Engineer: The target is a STAS/SEC14 domain-containing protein from Polyangiaceae: MREGEVFRSDHFIATREAGGRLFRLKRTTMPLDDRGIADAVAFFERFVATSLRSHYVILLDSRDAPMTGDPDMERRVKAAGVTMLTGFARSAILVRTALGKLQATRLTRESRRVPVFGDEAAALEYLLDGISLE

The starting design is a 91-residue minibinder: SKEEQKEYNKELKYDVYKYVAKEFKKIKKAKSEKEKAKIFDSLAEVADDVLAIAKDEELKIFMELVKKNKGNEKFADEQIEILEKYLKENS

Backbone model:
């Protein structure tokens, strides 16, 4: 599949980058809610059914996402994250702020394969290491 | 639930205090005024982010103090010991 936007909702935009080998899931400034989580799950279920996840890497770009103080929402986001990231060759989370990093680290505490970055170049270097961009 | 919220508030406070103590220690070790200023600016931004979601009053009061004391190295240095004591007692 070629580069470009493949999905858009009020909560996030999904794009294919790096010669089609990378999925970027970019959060908007819209606060996440049940609808946003359902839309993300539905998008990833569609792509699991139609593509080889292990051929791709995924970047969760959360730099614009607002934070929440709601433990119920945090738990739901953690569960959705497991569903979204399963099967990708590599996954990374990109955050803008130290508070974002604290929250992302909490959400991925039980996963050693989802590093959190504050620098986009570092995240892309990790994700694309050894990948041929033909 | 109220119990989940209380535990979340306590965890957030601990994590924020730990982060602030770490950053204040970096200010103490910083080699240039530009580096110090960047750390203080970043802490003020984190304080605003925390204030937007924090429910613990002690945490909110501290975040306001961090903002008020941007650039204040004496404040930062004095807070290291206080924060470390809290972290030890609540680890």
């Amino acid at each position: 599949m070629r580069e470009g936007e493949v999905f858009r909702s009020d909560h996030f935009i999904a794009t294919r980058e790096a010669g089609g080998r990378l999925f970027r899931l970019k959060r908007t400034t819209m606060p996440l809610d049940d609808r946003g989580i359902a839309d993300a799950v539905a998008f990833f279920e569609r792509f699991v059914a139609t593509s080889l996840r292990s051929h791709y890497v995924i970047l969760l770009d959360s730099r614009d996402a607002p934070m929440t103080g709601d433990p119920d929402m945090e738990r739901r986001v953690k569960a959705a994250g497991v569903t979204m990231l399963t099967g990708f060759a590599r996954s990374a989370i990109l955050v803008r702020t130290a508070l974002g990093k604290l929250q992302a680290t909490r959400l991925t505490r039980e996963s050693r394969r989802v590093p959190v970055f504050g620098d986009e170049a570092a995240a892309l270097e990790y994700l694309l290491d050894g990948i041929s961009l033909e | 639930s109220k119990e989940e919220q209380k535990e979340y508030n306590k965890e957030l406070k601990y994590d924020v205090y730990k982060y602030v103590a770490k950053e204040f220690k970096k200010i103490k070790k910083a080699k240039s005024e530009k580096e110090k200023a960047k750390i203080f600016d970043s802490l003020a931004e984190v304080a605003d982010d925390v204030l937007a979601i924090a429910k613990d009053e002690e945490l909110k009061i501290f975040m306001e103090l961090v903002k008020k004391n941007k650039g204040n190295e004496k404040f930062a240095d004095e807070q290291i010991e206080i924060l470390e004591k809290y972290l030890k007692e609540n680890s």

How does it sit on the target?

Analyst: The predictions cannot place it reliably. All the structures and binding outcomes here are computed rather than measured.

Engineer: Is predicted binding lower or higher after Leu12Gln in the binder?

Analyst: Lower. A hydrophobic side chain in helix 1 becomes polar, but neither design has a dependable pose, so contacts cannot explain the drop.

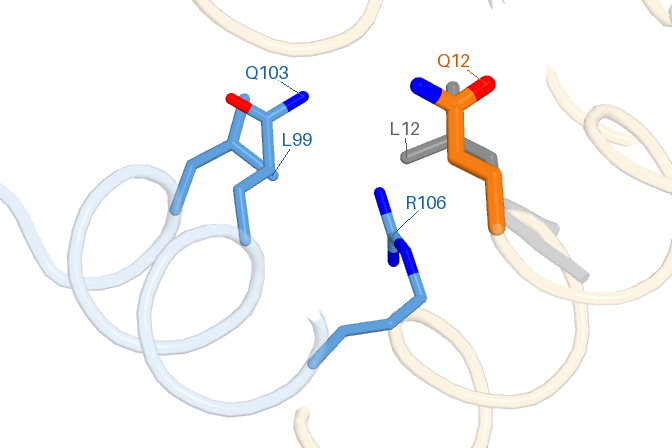
Leu12Gln, with the old side chain in gray, the new one in orange, and target residues Leu99, Gln103 and Arg106 in blue. Throughout, dashed lines are the polar contacts of just the one model drawn; the discussion ignores those that don't recur across predictions.

Engineer: Does Ile53Lys improve or worsen binding?

Analyst: It worsens predicted binding. This puts a long, positively charged side chain in place of a branched hydrophobic one in helix 2, and the binder's placement stays uncertain.

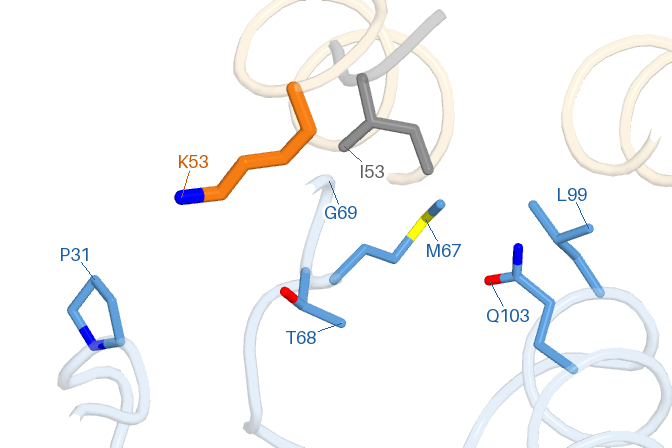
Ile53Lys with target residues including Met67, Thr68, Gly69 and Leu99.

Engineer: Does the Ile53His variant enhance binding?

Analyst: No, it is predicted to reduce it. With both lysine and histidine faring worse, this position may prefer a nonpolar side chain, though there is no reliable pose to check.

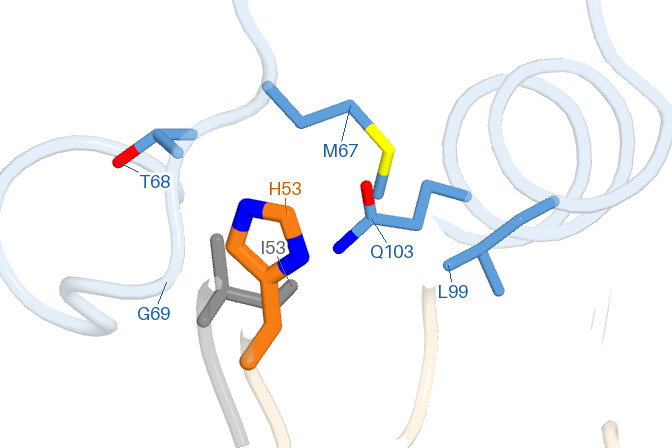
Ile53His with target residues Met67, Thr68, Gly69, Leu99 and Gln103.

Engineer: What do Tyr8His and Asp15Tyr together do to affinity?

Analyst: They lower predicted affinity. Helix 1 gets a smaller ring at one position and trades an acid for a ring at the other. The pose is still unresolved, and their effects cannot be separated.

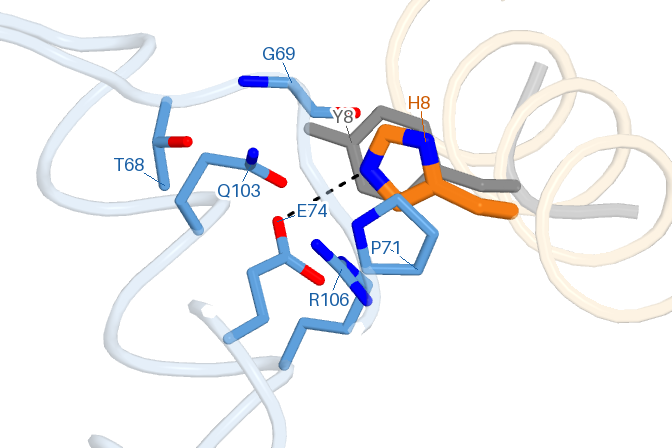
Tyr8His with target residues including Gly69, Pro71 and Glu74.

Engineer: Is binding lower or higher after Asp15Leu with Ile53Thr?

Analyst: Lower, as modelled. Helix 1 loses a charge and helix 2 gains a small polar residue, with no trustworthy contacts to interpret. The starting design remains the running best.

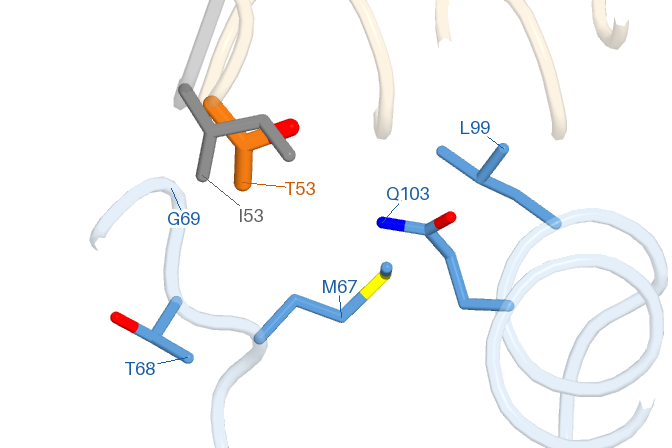
Ile53Thr with target residues Met67, Thr68, Gly69, Leu99 and Gln103.

Engineer: Can you tell me whether Glu4Val with Lys29Ala improves or worsens binding?

Analyst: It greatly improves predicted binding, and both mutations are carried forward. The binder now has a defined pose, with its Val4 in helix 1 resting against Pro71 in a target loop. Ala29, further along that helix, makes no lasting contact with the target. Valine plausibly suits the nonpolar proline ring better than glutamate does, but neither mutation appears alone, so the credit belongs to the pair.

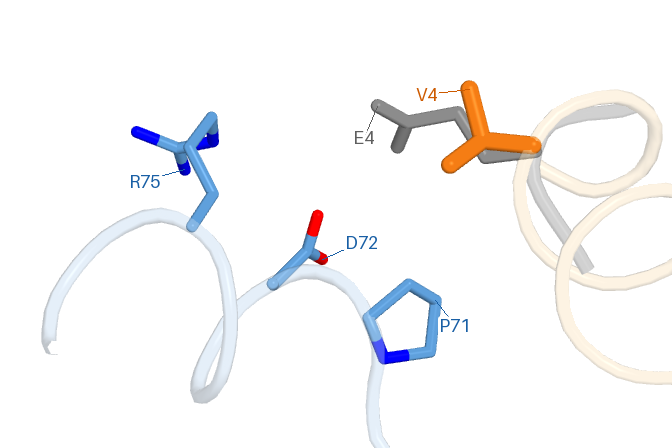
Glu4Val with target residues Pro71, Asp72 and Arg75.

Engineer: Does Ile53Tyr enhance binding from there?

Analyst: No, it sharply reduces predicted binding. In the running best, Ile53 lies against the target loop at Met67, Thr68 and Gly69. With tyrosine the binder can no longer be placed reliably, perhaps because the large ring and its hydroxyl fit that spot poorly.

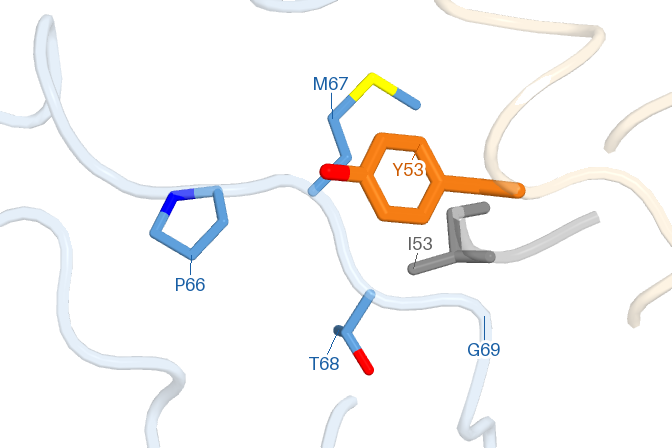
Ile53Tyr with target residues Pro66, Met67, Thr68 and Gly69.

Engineer: What does Val46Phe do to affinity?

Analyst: It raises predicted affinity substantially, giving a new running best. In helix 2, valine touches the target's Thr97 and Leu99, whereas phenylalanine covers Ala98, Leu99 and Leu102, a hydrophobic patch on a target helix. The broad ring probably buries that patch more fully.

The pose also shifts. Binder Tyr8 gains a hydrogen bond to target Gln103, while binder Tyr19 and Asp49 meet target Leu102 and Leu99, respectively. Binder Gln5 and Tyr8 lose their hydrogen bonds to the target backbone at Gly69 and Thr68, and binder Val16 comes away from Leu99.

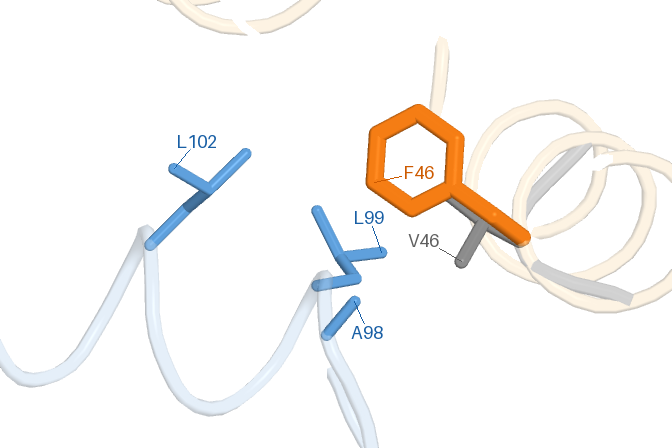
Val46Phe, with the old binder overlaid on the new pose, beside target residues Ala98, Leu99 and Leu102.

Engineer: Is binding lower or higher after Glu11Ser?

Analyst: Higher in the prediction, so Ser11 joins the running best. The glutamate in helix 1 forms a salt bridge with target Arg106, while serine hydrogen-bonds to that arginine through both side chain and backbone. Binder Asp15 also gains contact with target Leu102 and a salt bridge to target Arg109, although binder Tyr8 lets go of Gln103 and binder Tyr19 of Leu102. The shorter side chain may let the helix settle better against the arginines, repaying the lost salt bridge.

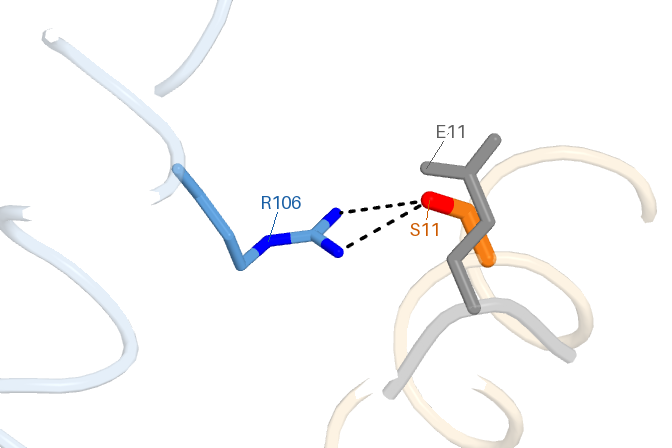
Glu11Ser with target residue Arg106.

Engineer: Does Val16Ile with Phe46Asp improve or worsen binding?

Analyst: It worsens predicted binding considerably. Ile16, like the valine it replaces, only grazes the target. Asp46 keeps target Leu99 but loses Ala98 and Leu102. Binder Asp49 and Ile53 leave Leu99, and Ser11 loses its backbone bond to target Arg106, though Tyr8 regains its bond to target Thr68. A charge on the hydrophobic patch is the likely problem, but this variant does not isolate it.

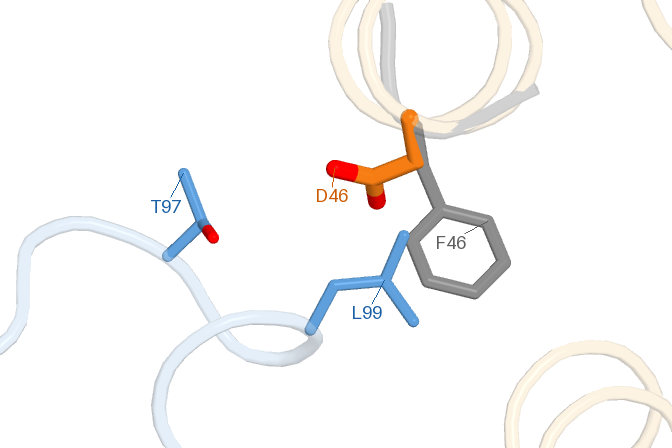
Phe46Asp, with the old binder overlaid on the new pose, beside target residues Thr97 and Leu99.

Engineer: Does the Leu12Phe variant enhance binding?

Analyst: No, predicted binding is essentially unaltered, and Leu12 stays. Leucine just brushes target Leu102 and Arg106, while phenylalanine presses against both and against Leu99. The contacts do not explain why the added packing brings no gain.

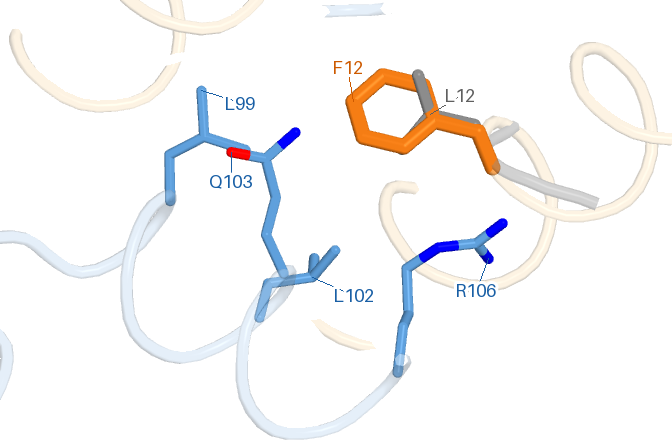
Leu12Phe with target residues Leu99, Leu102, Gln103 and Arg106.

Engineer: What does Asp49Glu do to affinity?

Analyst: It lowers computed affinity. Aspartate in helix 2 sits against target Leu99. The longer glutamate keeps that contact, reaches target Thr97, and hydrogen-bonds to both Thr97 and the Leu99 backbone. Those additions do not account for a decline, though restraining a flexible acid and stripping away its water may cost more than the bonds return.

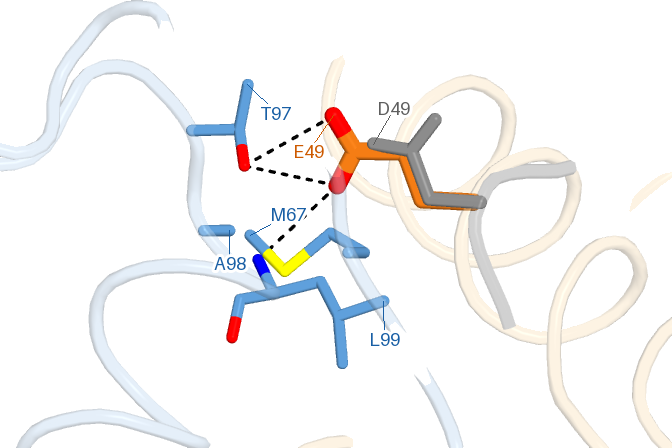
Asp49Glu with target residues Met67, Thr97, Ala98 and Leu99.

Engineer: Is binding lower or higher after Tyr8Asp with Phe46Ile?

Analyst: It is predicted to be much lower. In the running best, Tyr8 lies across target Gly69, Pro71 and Glu74, and Phe46 covers the hydrophobic patch. Without the two rings the pose becomes uncertain, possibly because two anchors weaken at once.

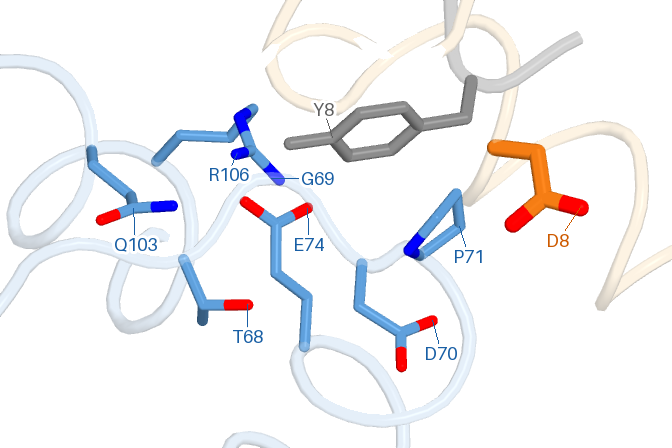
Tyr8Asp with target residues including Gly69, Asp70, Pro71 and Glu74.

Engineer: Does Leu12Trp with Asp49Leu improve or worsen binding?

Analyst: It worsens modelled binding markedly. Trp12 spreads over target Leu99, Leu102, Gln103 and Arg106, Leu49 adds target Thr97, and binder Tyr8 picks up target Asp70. However, binder Ile53 loses its hold on target Thr68, Gly69 and Leu99. The added bulk may prop that part of the interface open, and either mutation could contribute.

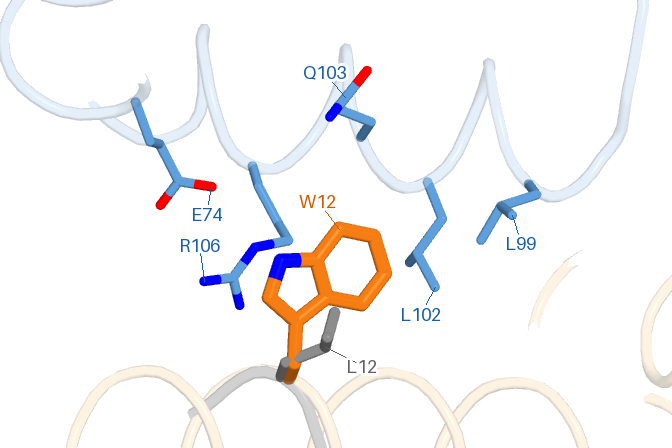
Leu12Trp with target residues Glu74, Leu99, Leu102, Gln103 and Arg106.

Engineer: Does Phe46Ile alone enhance binding?

Analyst: No, it strongly reduces predicted binding. Isoleucine still touches target Ala98 and Leu99 but misses Leu102, and binder Tyr19 loses contact with Ala98. This single mutation suggests that being hydrophobic is not enough here, and that the ring's reach matters.

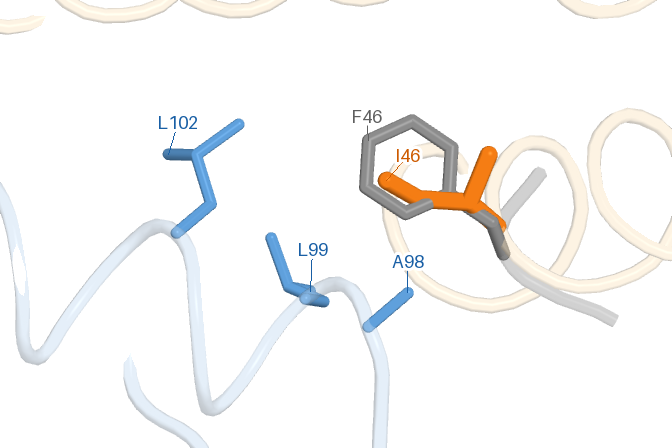
Phe46Ile with target residues Ala98, Leu99 and Leu102.

Engineer: What do Phe46Leu and Lys55Arg do to affinity?

Analyst: They lower predicted affinity. Leucine also falls short of target Leu102, and binder Val50 loses target Leu99. In a binder loop, Lys55 skims target Gly69, whereas arginine finds no consistent partner. The result fits a need for the ring at position 46, although Arg55 may play a part.

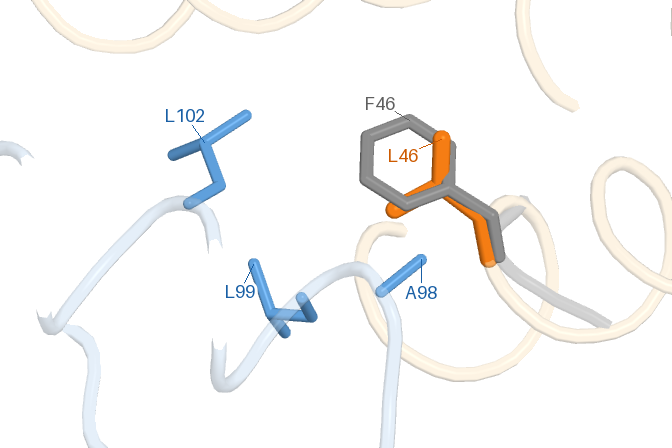
Phe46Leu with target residues Ala98, Leu99 and Leu102.

Engineer: Is binding lower or higher after Asp15Glu?

Analyst: Far lower, as computed. Asp15 forms salt bridges with target Arg106 and Arg109. Glutamate lies against target Leu102 and Arg106 but makes neither bridge. Binder Ser11 also loses its backbone bond to Arg106, while Tyr8 regains its bond to target Gln103. The charge is unchanged, so the extra methylene probably spoils the geometry.

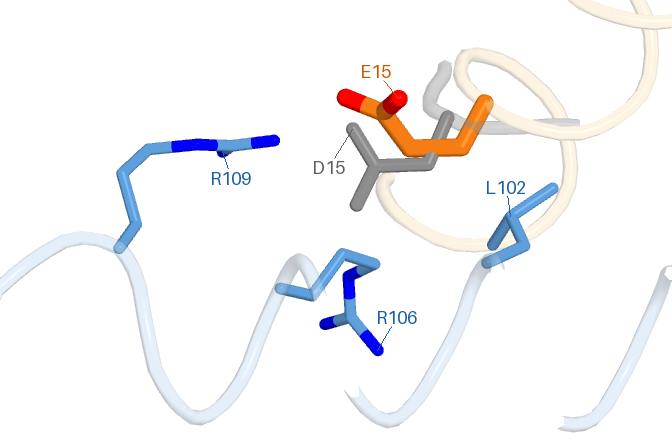
Asp15Glu with target residues Leu102, Arg106 and Arg109.

Engineer: Does Lys67Val with Ile82Val improve or worsen binding?

Analyst: Neither; the prediction looks neutral, and the running best stands. These binder positions, in helices 3 and 4, have no persistent contact with the target before or after, which probably explains it.

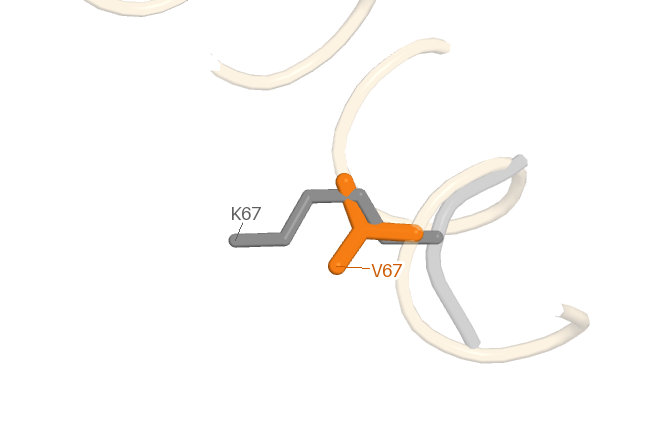
Lys67Val, with no target residue near enough to be drawn.

Engineer: Which design is best overall?

Analyst: The one carrying Glu4Val, Glu11Ser, Lys29Ala and Val46Phe. It is predicted to bind far better than the start, with a confidently modelled interface. Its sequence is: SKEVQKEYNKSLKYDVYKYVAKEFKKIKAAKSEKEKAKIFDSLAEFADDVLAIAKDEELKIFMELVKKNKGNEKFADEQIEILEKYLKENS

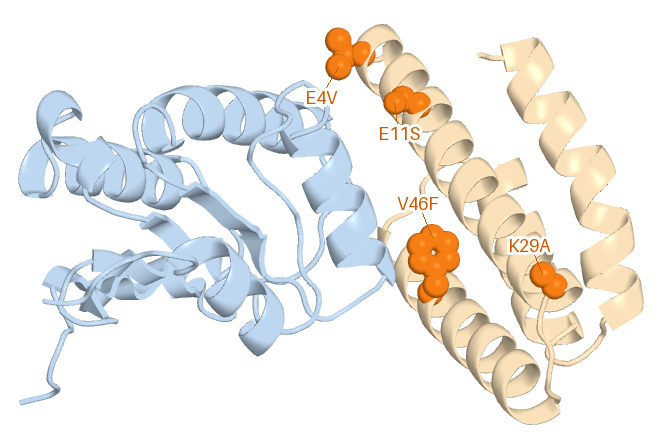
The final complex, with the target in pale blue, the binder in pale orange, and side chains that differ from the start as orange spheres.

Engineer: So what does this target want from a binder?

Analyst: The predictions favor engaging three areas. The target's hydrophobic patch of Ala98, Leu99 and Leu102 is best covered by phenylalanine at binder position 46, supported by Tyr19, Asp49 and Val50. Target Arg106 and Arg109 suit short polar partners on the binder: serine at 11 for hydrogen bonds and aspartate at 15 for salt bridges. Along the target stretch from Met67 to Glu74, the favored binder places Val4 and Gln5 against Pro71, the Tyr8 ring beside them, and the branched, nonpolar Ile53 between the loop and Leu99.

They disfavor smaller or charged residues at binder position 46, lysine, histidine or tyrosine at 53, glutamine at 12, and lengthening the aspartate at 15 or 49. Extra contacts alone do not raise expected affinity, so added bulk is best avoided where it displaces existing packing.